# Side-chain swaps in a minibinder against V-type ATP synthase subunit F

The target was V-type ATP synthase subunit F from Thermus thermophilus.

Target sequence: MAVIADPETAQGFRLAGLEGYGASSAEEAQSLLETLVERGGYALVAVDEALLSDPERAVERLMRGRDLPVLLPIAGLKEAFQGHDVEGYMRELVRKTIGFDIKL

Starting binder: MSRREARRVRRRIRKIERDLEYVDEQEEISDRLYDLSKKVKDKIEDDLGDPKVKKLYDKLEKILSFLKAYKVLLDRAKRDLRRVRRRLRRRLQ

Predicted complex (target, then binder):
């Protein structure tokens, strides 16, 4: 399989023996997707859905005369790894959601 | 093998070693976020009658679900990177 995500997360996917590709925009993600489909050999391509503007149209145009890879948009990849301050992230999530802090 | 090819192979090995360090860091962050998310979820589970608390609980469940999937991907990543590194090292011998 291959995975398209934000640059930092995509590096982790490259470590998997998966071809992880970093994209900072829907345009970059589309270009990477076109490259992967042209190359062939993937049963599944996972993509952070925040990087896709029109996933069905993208796949349709690329799949002329090819066996389809399954394009699986994945939600929430970028939100999991905002910096290394896990406690700060959780404190802010709690405060924004319920309006007050709790003891971590 | 040419000198240019050997340089490319060594460059690939160094990148894999940096990537293994990255996976270790991601595993640590993922494990810490998982534990903290579960701790907070446990602290609020008796207060789900409050809609804001229910919203937080649901967000934590989504975070935990993602972290489970990401950990599986990271585990596969580390295994395959070690396999590829071993293959590249043999090419230099």
């Amino acid at each position: 399989m291959a995975v398209i995500a934000d640059p930092e997360t995509a590096q982790g996917f490259r470590l998997a023996g998966l071809e992880g590709y970093g994209a900072s925009s829907a345009e970059e993600a589309q270009s990477l997707l076109e490259t992967l489909v042209e190359r062939g050999g993937y049963a599944l391509v996972a993509v952070d859905e925040a990087l896709l503007s029109d996933p069905e149209r993208a796949v349709e145009r690329l799949m002329r005369g090819r066996d389809l890879p399954v394009l699986l948009p994945i939600a929430g990849l970028k939100e999991a790894f905002q910096g290394h301050d896990v406690e700060g992230y959780m404190r802010e999530l709690v405060r924004k959601t319920i309006g007050f802090d709790i003891k971590l | 093998m040419s000198r240019r090819e050997a340089r490319r192979v060594r460059r690939r090995i160094r990148k894999i070693e940096r990537d293994l360090e990255y996976v270790d860091e991601q595993e640590e962050i993922s494990d810490r976020l998982y534990d903290l998310s579960k701790k907070v979820k446990d602290k609020i589970e008796d207060d789900l009658g409050d809609p804001k608390v229910k919203k937080l609980y649901d967000k934590l469940e989504k975070i935990l679900s993602f972290l489970k999937a990401y950990k599986v991907l990271l585990d596969r990543a580390k295994r395959d990177l070690r396999r590829v590194r071993r293959r590249l090292r043999r090419r230099l011998q």

All structures and changes in binding were predicted computationally, and none was confirmed by measurement.

## 1. Lys15Arg + Ile29Leu

In the binder's first helix, Lys15 had no steady contact, while Ile29 rested on target Phe81. With both swaps made, binding was predicted to be better, and this variant became the template, the best design so far and the base for further swaps.

In a shifted pose, Arg15 grazed target Leu71, and Leu29 reached target Phe81, His84 and Val86. Leucine branches farther from the backbone than isoleucine and may have fitted this patch better, though neither swap was tested alone.

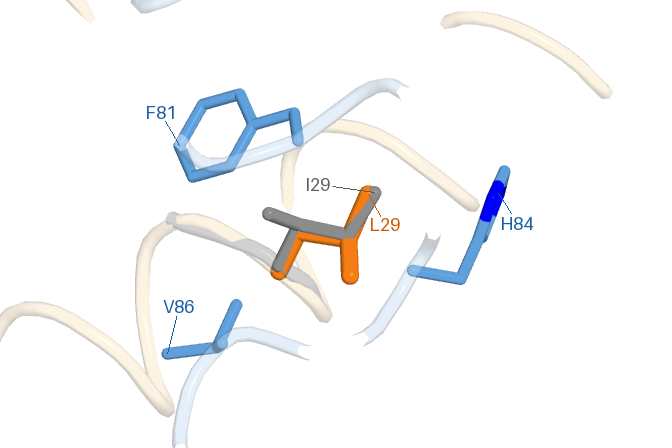
Ile29Leu beside target Phe81, His84 and Val86 (blue), with the old side chain gray, the new one orange and the old binder laid onto the new pose. Dashes in these pictures mark polar contacts in a single prediction; the discussion ignores those that don't recur across predictions.

## 2. Leu29Val + Lys43Met

Leu29 covered target Phe81, His84 and Val86, and Lys43, farther along the first helix, hydrogen-bonded to the backbone of target Lys103. For this pair, predicted binding held steady, and the template stayed.

The shorter Val29 lost target Val86, while Met43 traded the hydrogen bond for nonpolar contact with target Ile102. The swaps may have offset each other, or both may have mattered little.

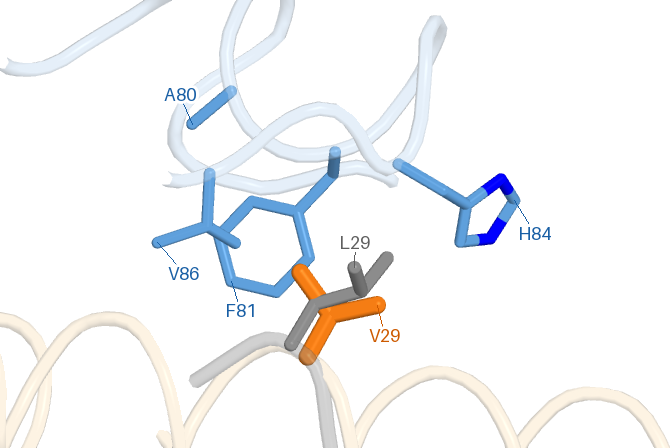
Leu29Val with target Ala80, Phe81, His84 and Val86.

## 3. Lys39Asn + Val84Leu

Lys39 in the first helix hydrogen-bonded to the backbone of target Leu104, and Val84 in the second lay against target Leu68 and Val70. Following these swaps, the modelled complex was probably less stable, so neither was kept.

The pose moved, and neither new residue held a steady contact. Asparagine may have been too short to reach the end of the target chain as lysine had.

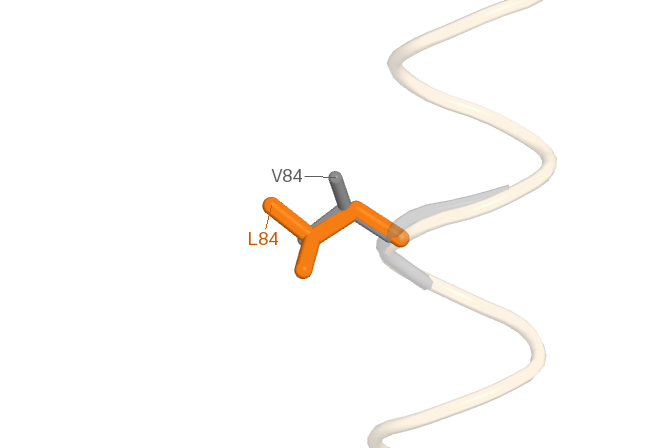
Val84Leu, with the old binder laid onto the new pose and no target residue near enough to draw.

## 4. Lys43Met + Ala69Pro

Lys43 bonded to the backbone of target Lys103, and Ala69 in the second helix touched target Phe13. This variant was predicted to bind better and became the template.

Met43 again met target Ile102, and Pro69 touched target Gly12 as well as Phe13. Proline usually strains a helix, but its ring may have supplied useful nonpolar surface here. Met43 had brought no net gain alongside Val29, which hinted at a role for proline without isolating it.

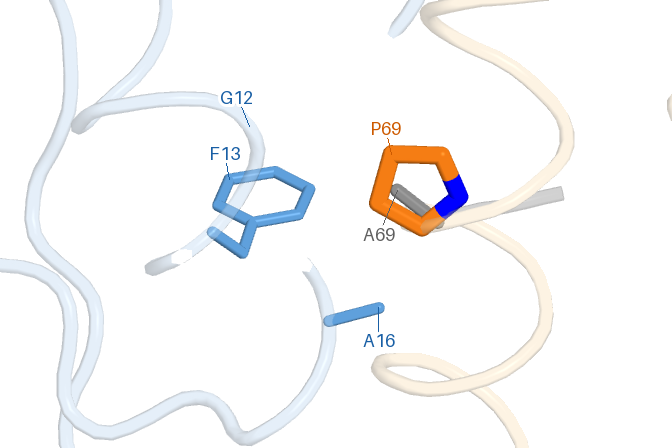
Ala69Pro with target Gly12, Phe13 and Ala16.

## 5. Gln26Tyr + Lys55Asn

Gln26 in the first helix only brushed target Gly76 and Phe81, while Lys55 in the second leaned on target Thr97. Incorporating these swaps probably reduced predicted affinity, and the template was retained.

Tyr26 settled against target Phe81 and His84, and Asn55 still reached target Thr97. Elsewhere, binder Arg8, Arg12 and Arg15 lost contacts, including a salt bridge from Arg15 to target Glu56. Those losses may have outweighed the ring's added packing.

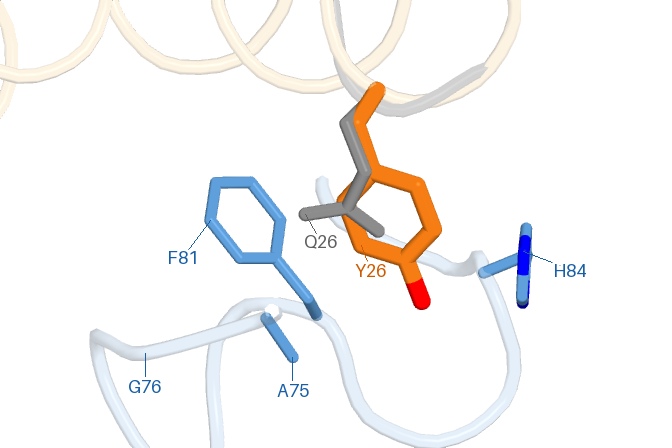
Gln26Tyr with target Ala75, Gly76, Phe81 and His84.

## 6. Arg76Ala + Arg83Ile

In the second helix, Arg76 lay against target Met1 and Leu18, and Arg83 had no steady partner. With both replaced, binding was expected to be comparable, and the template stayed.

Ala76 kept only target Met1, and Ile83 found no lasting contact. Neither long, charged side chain seemed essential to the interface.

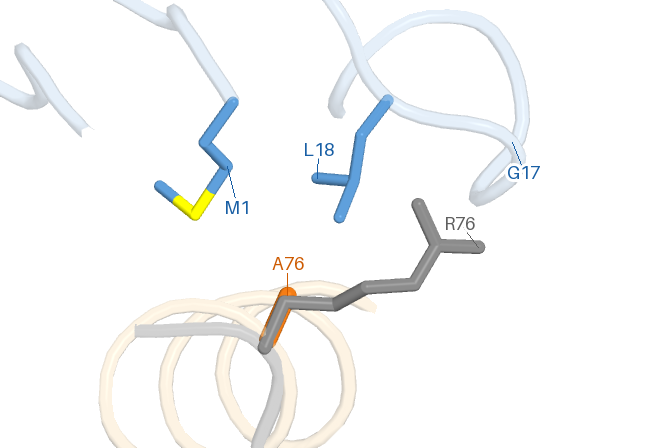
Arg76Ala with target Met1, Gly17 and Leu18.

## 7. Arg12Ser + Lys59Leu

Arg12 in the first helix touched target Met63 and hydrogen-bonded to the backbone of target Asp67. Lys59 in the second skimmed target Leu93 and Thr97. For these swaps, computed binding was lower, and both were dropped.

Ser12 had no steady contact, and Leu59 merely skimmed the same two residues. The pose shifted, and binder Arg15 lost its salt bridge. The variant apparently gave up polar contacts without gaining packing from the leucine.

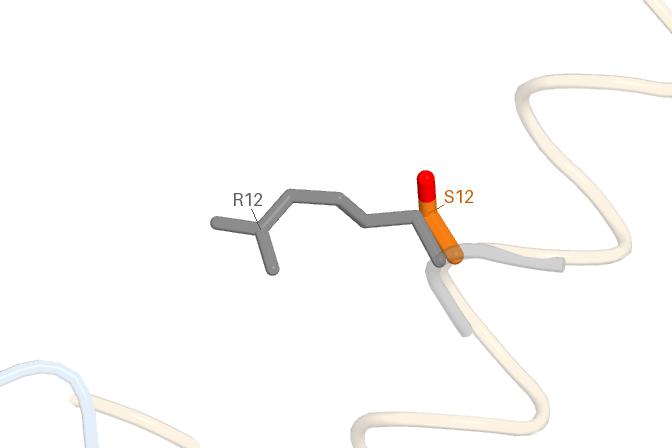
Arg12Ser, with the old binder laid onto the new pose and no target residue near enough to draw.

## 8. Asp19Arg + Lys59Tyr

Asp19 in the first helix rested on target Leu72, while Lys59 lightly touched target Leu93 and Thr97. Following the swaps, the complex was predicted to be less stable, so the template stood.

Arg19 touched target Leu71 and Leu72 and hydrogen-bonded to the former's backbone. Tyr59 hydrogen-bonded to target Tyr89 and pressed on Leu93. However, binder Arg19 and Arg15 both sat near target Arg57 and Arg61, and repulsion among these positive charges plausibly cost more than the new bonds returned.

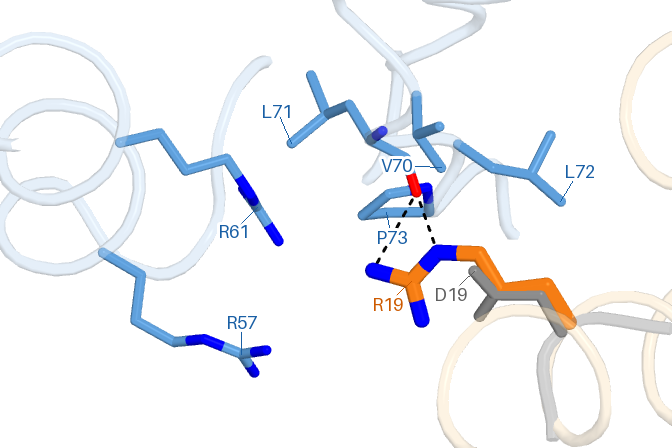
Asp19Arg with target Arg57, Arg61, Val70, Leu71, Leu72 and Pro73.

## 9. Leu56Thr + Arg76Val

Leu56 in the second helix nestled among Leu93, Val94, Thr97 and Ile98 on a target helix, and Arg76 touched target Met1 and Leu18. This variant was predicted to bind far worse and was set aside.

Thr56 kept target Leu93 and hydrogen-bonded to Thr97, but lost Val94 and Ile98. Val76 retained both partners. Since position 76 had tolerated alanine, the likelier cause was the small, polar threonine on a largely hydrophobic patch.

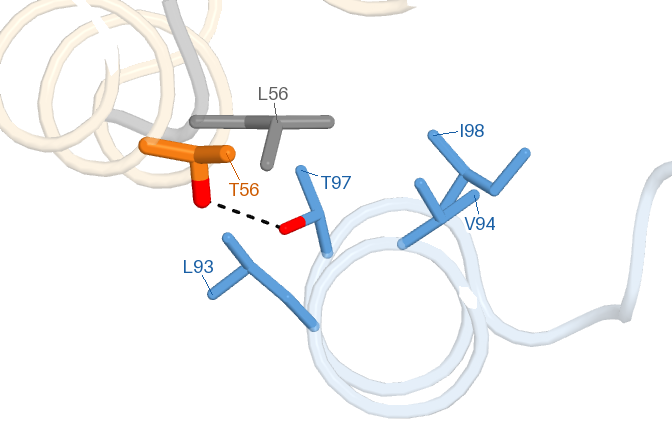
Leu56Thr with target Leu93, Val94, Thr97 and Ile98.

## 10. Ser30Leu + Asp80Leu

Ser30 in the first helix grazed target Phe81. Asp80 in the second hydrogen-bonded to the backbone of target Met1 and touched target Leu44. Incorporating the two leucines sharply reduced predicted affinity, and neither was carried forward.

In a shifted pose, Leu30 met target Phe81, and Leu80 lay against target Ala16 and Gly17. Leucine's side chain cannot replace aspartate's hydrogen bond, and the added bulk may also have displaced the helices.

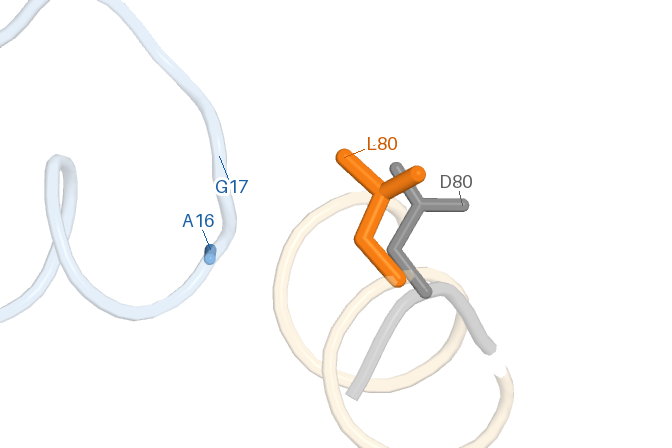
Asp80Leu with target Ala16 and Gly17, the old binder laid onto the new pose.

## 11. Leu29Lys + Leu56Ile

Leu29 contacted target Phe81, His84 and Val86, and Leu56 spanned target Leu93, Val94, Thr97 and Ile98. With these swaps made, binding was expected to be far poorer, and the template stayed.

Lys29 kept its neighbours and added a hydrogen bond to target His84, but placed a charge beside nonpolar side chains. Ile56 lost target Val94 and Ile98, just as threonine had. Both isoleucine and threonine branch next to the backbone, suggesting that shape mattered at position 56, although either swap could have driven the decline.

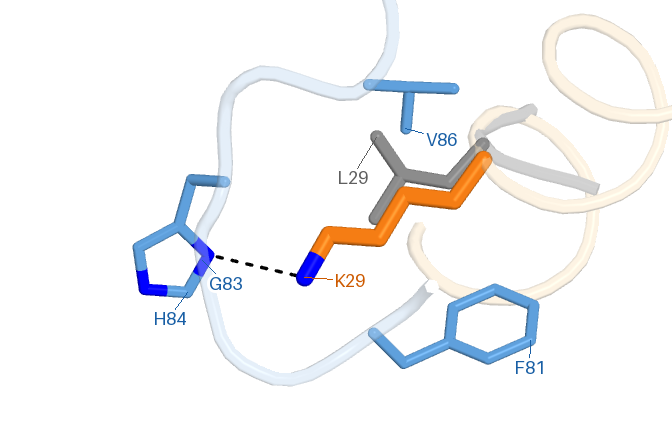
Leu29Lys with target Phe81, Gly83, His84 and Val86.

## 12. Lys55Glu + Arg87Ala

In the second helix, Lys55 touched target Thr97, and Arg87 touched target Leu68. For this variant, predicted binding was about level, leaving the template unchanged.

Glu55 still leaned on target Thr97 despite the reversed charge, so that contact probably relied on the side chain's carbon stem. Ala87 had no steady partner, at little apparent cost.

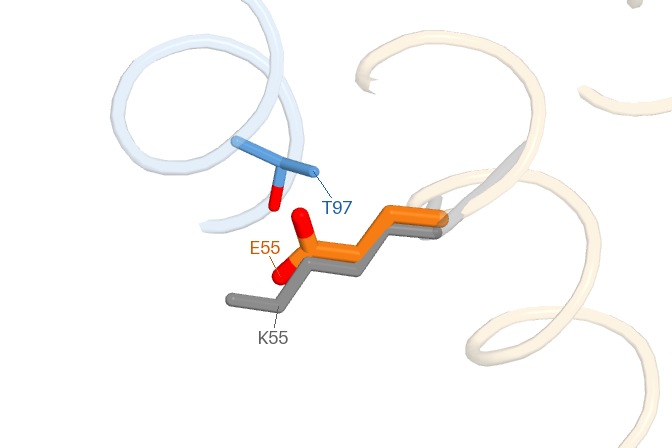
Lys55Glu with target Thr97.

## 13. Arg32Tyr + Arg76Tyr

Arg32 in the first helix formed a salt bridge with target Glu87, and Arg76 rested on target Met1 and Leu18. Following these swaps, the modelled complex was more stable, and the variant became the template.

Tyr32 hydrogen-bonded to target Glu87 and lay against Val86, while Tyr76 had no steady contact. Tyrosine's ring and hydroxyl may have suited those adjoining nonpolar and acidic residues. The pose also shifted, bringing binder Tyr22 onto target Gly12 and Leu15 while binder Arg8 and Arg12 lost contacts, so the gain could not be assigned to one swap.

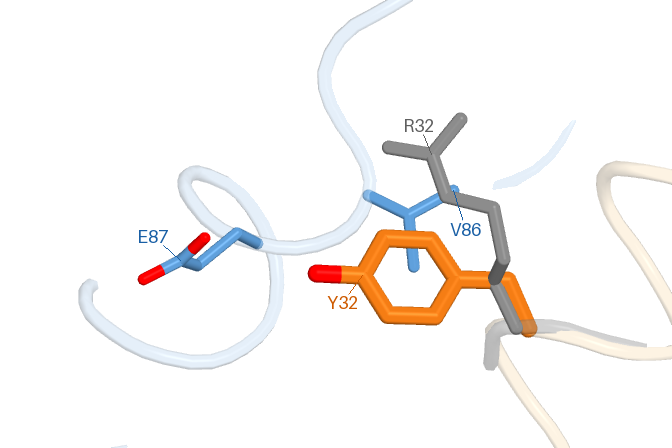
Arg32Tyr with target Val86 and Glu87, the old binder laid onto the new pose.

## 14. Leu33Ile + Leu56Asn

Leu33 in the first helix sat among target Phe81, Val86 and Tyr89, and Leu56 covered target Leu93, Val94, Thr97 and Ile98. This variant was predicted to bind far worse and was not kept.

The binder could not be placed reliably, so no contacts explained the result. Polar asparagine plausibly suited position 56 poorly, in line with the earlier swaps there, but Ile33 may have contributed.

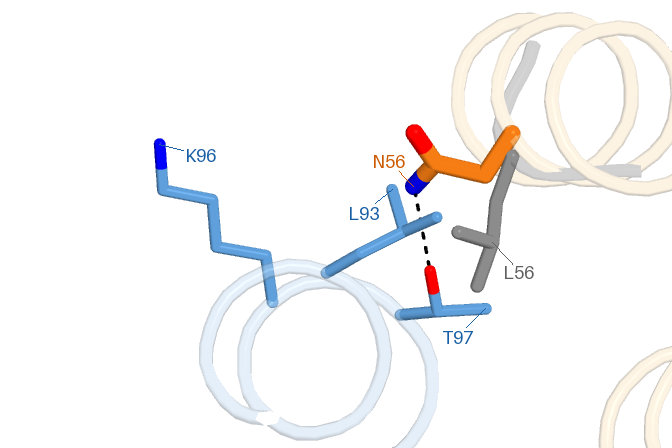
Leu56Asn with target Leu93, Lys96 and Thr97, the old binder laid onto the new pose.

## The best design and what the target favored

Variant 13 was the best overall, carrying Lys15Arg + Ile29Leu + Arg32Tyr + Lys43Met + Ala69Pro + Arg76Tyr. It was predicted to bind far better than the starting binder, with a confidently modelled interface.

Final binder: MSRREARRVRRRIRRIERDLEYVDEQEELSDYLYDLSKKVKDMIEDDLGDPKVKKLYDKLEKILSFLKPYKVLLDYAKRDLRRVRRRLRRRLQ

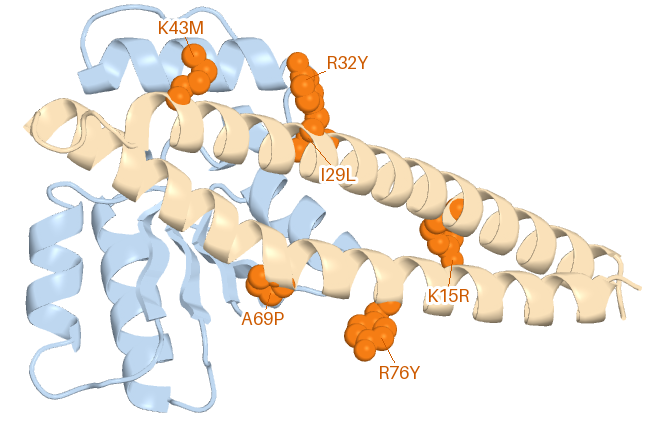
The whole final complex, with the target pale blue, the binder pale orange and side chains that differ from the start as orange spheres.

The predictions favored a hydrophobic face spread over both binder helices. On the first, Leu29 and Leu33 covered target Phe81 and Val86, while Leu36, Val40 and Met43 extended the packing across target Met90, Ile102 and Leu104. On the second, Leu56 fitted against target Leu93, Val94, Thr97 and Ile98, and every variant that replaced it fared far worse, though always with a second swap. Binder Phe66, Tyr70 and Leu73, never varied, together covered target Met1, Phe13, Ala16 and Leu18, with Pro69 also ending up on target Met1.

Around that face, the predictions favored side chains able to reach polar partners: tyrosine at 32 for target Glu87, probably lysine at 39 for the backbone of target Leu104, and lysine at 59, which finally formed a salt bridge with target Glu49. Binder positions 76, 83 and 87 appeared more forgiving. As far as paired swaps could show, the things to avoid were polar or early-branching residues at 56, a positive charge at 29, arginine at 19 near target Arg57 and Arg61, and leucines at 30 and 80 together.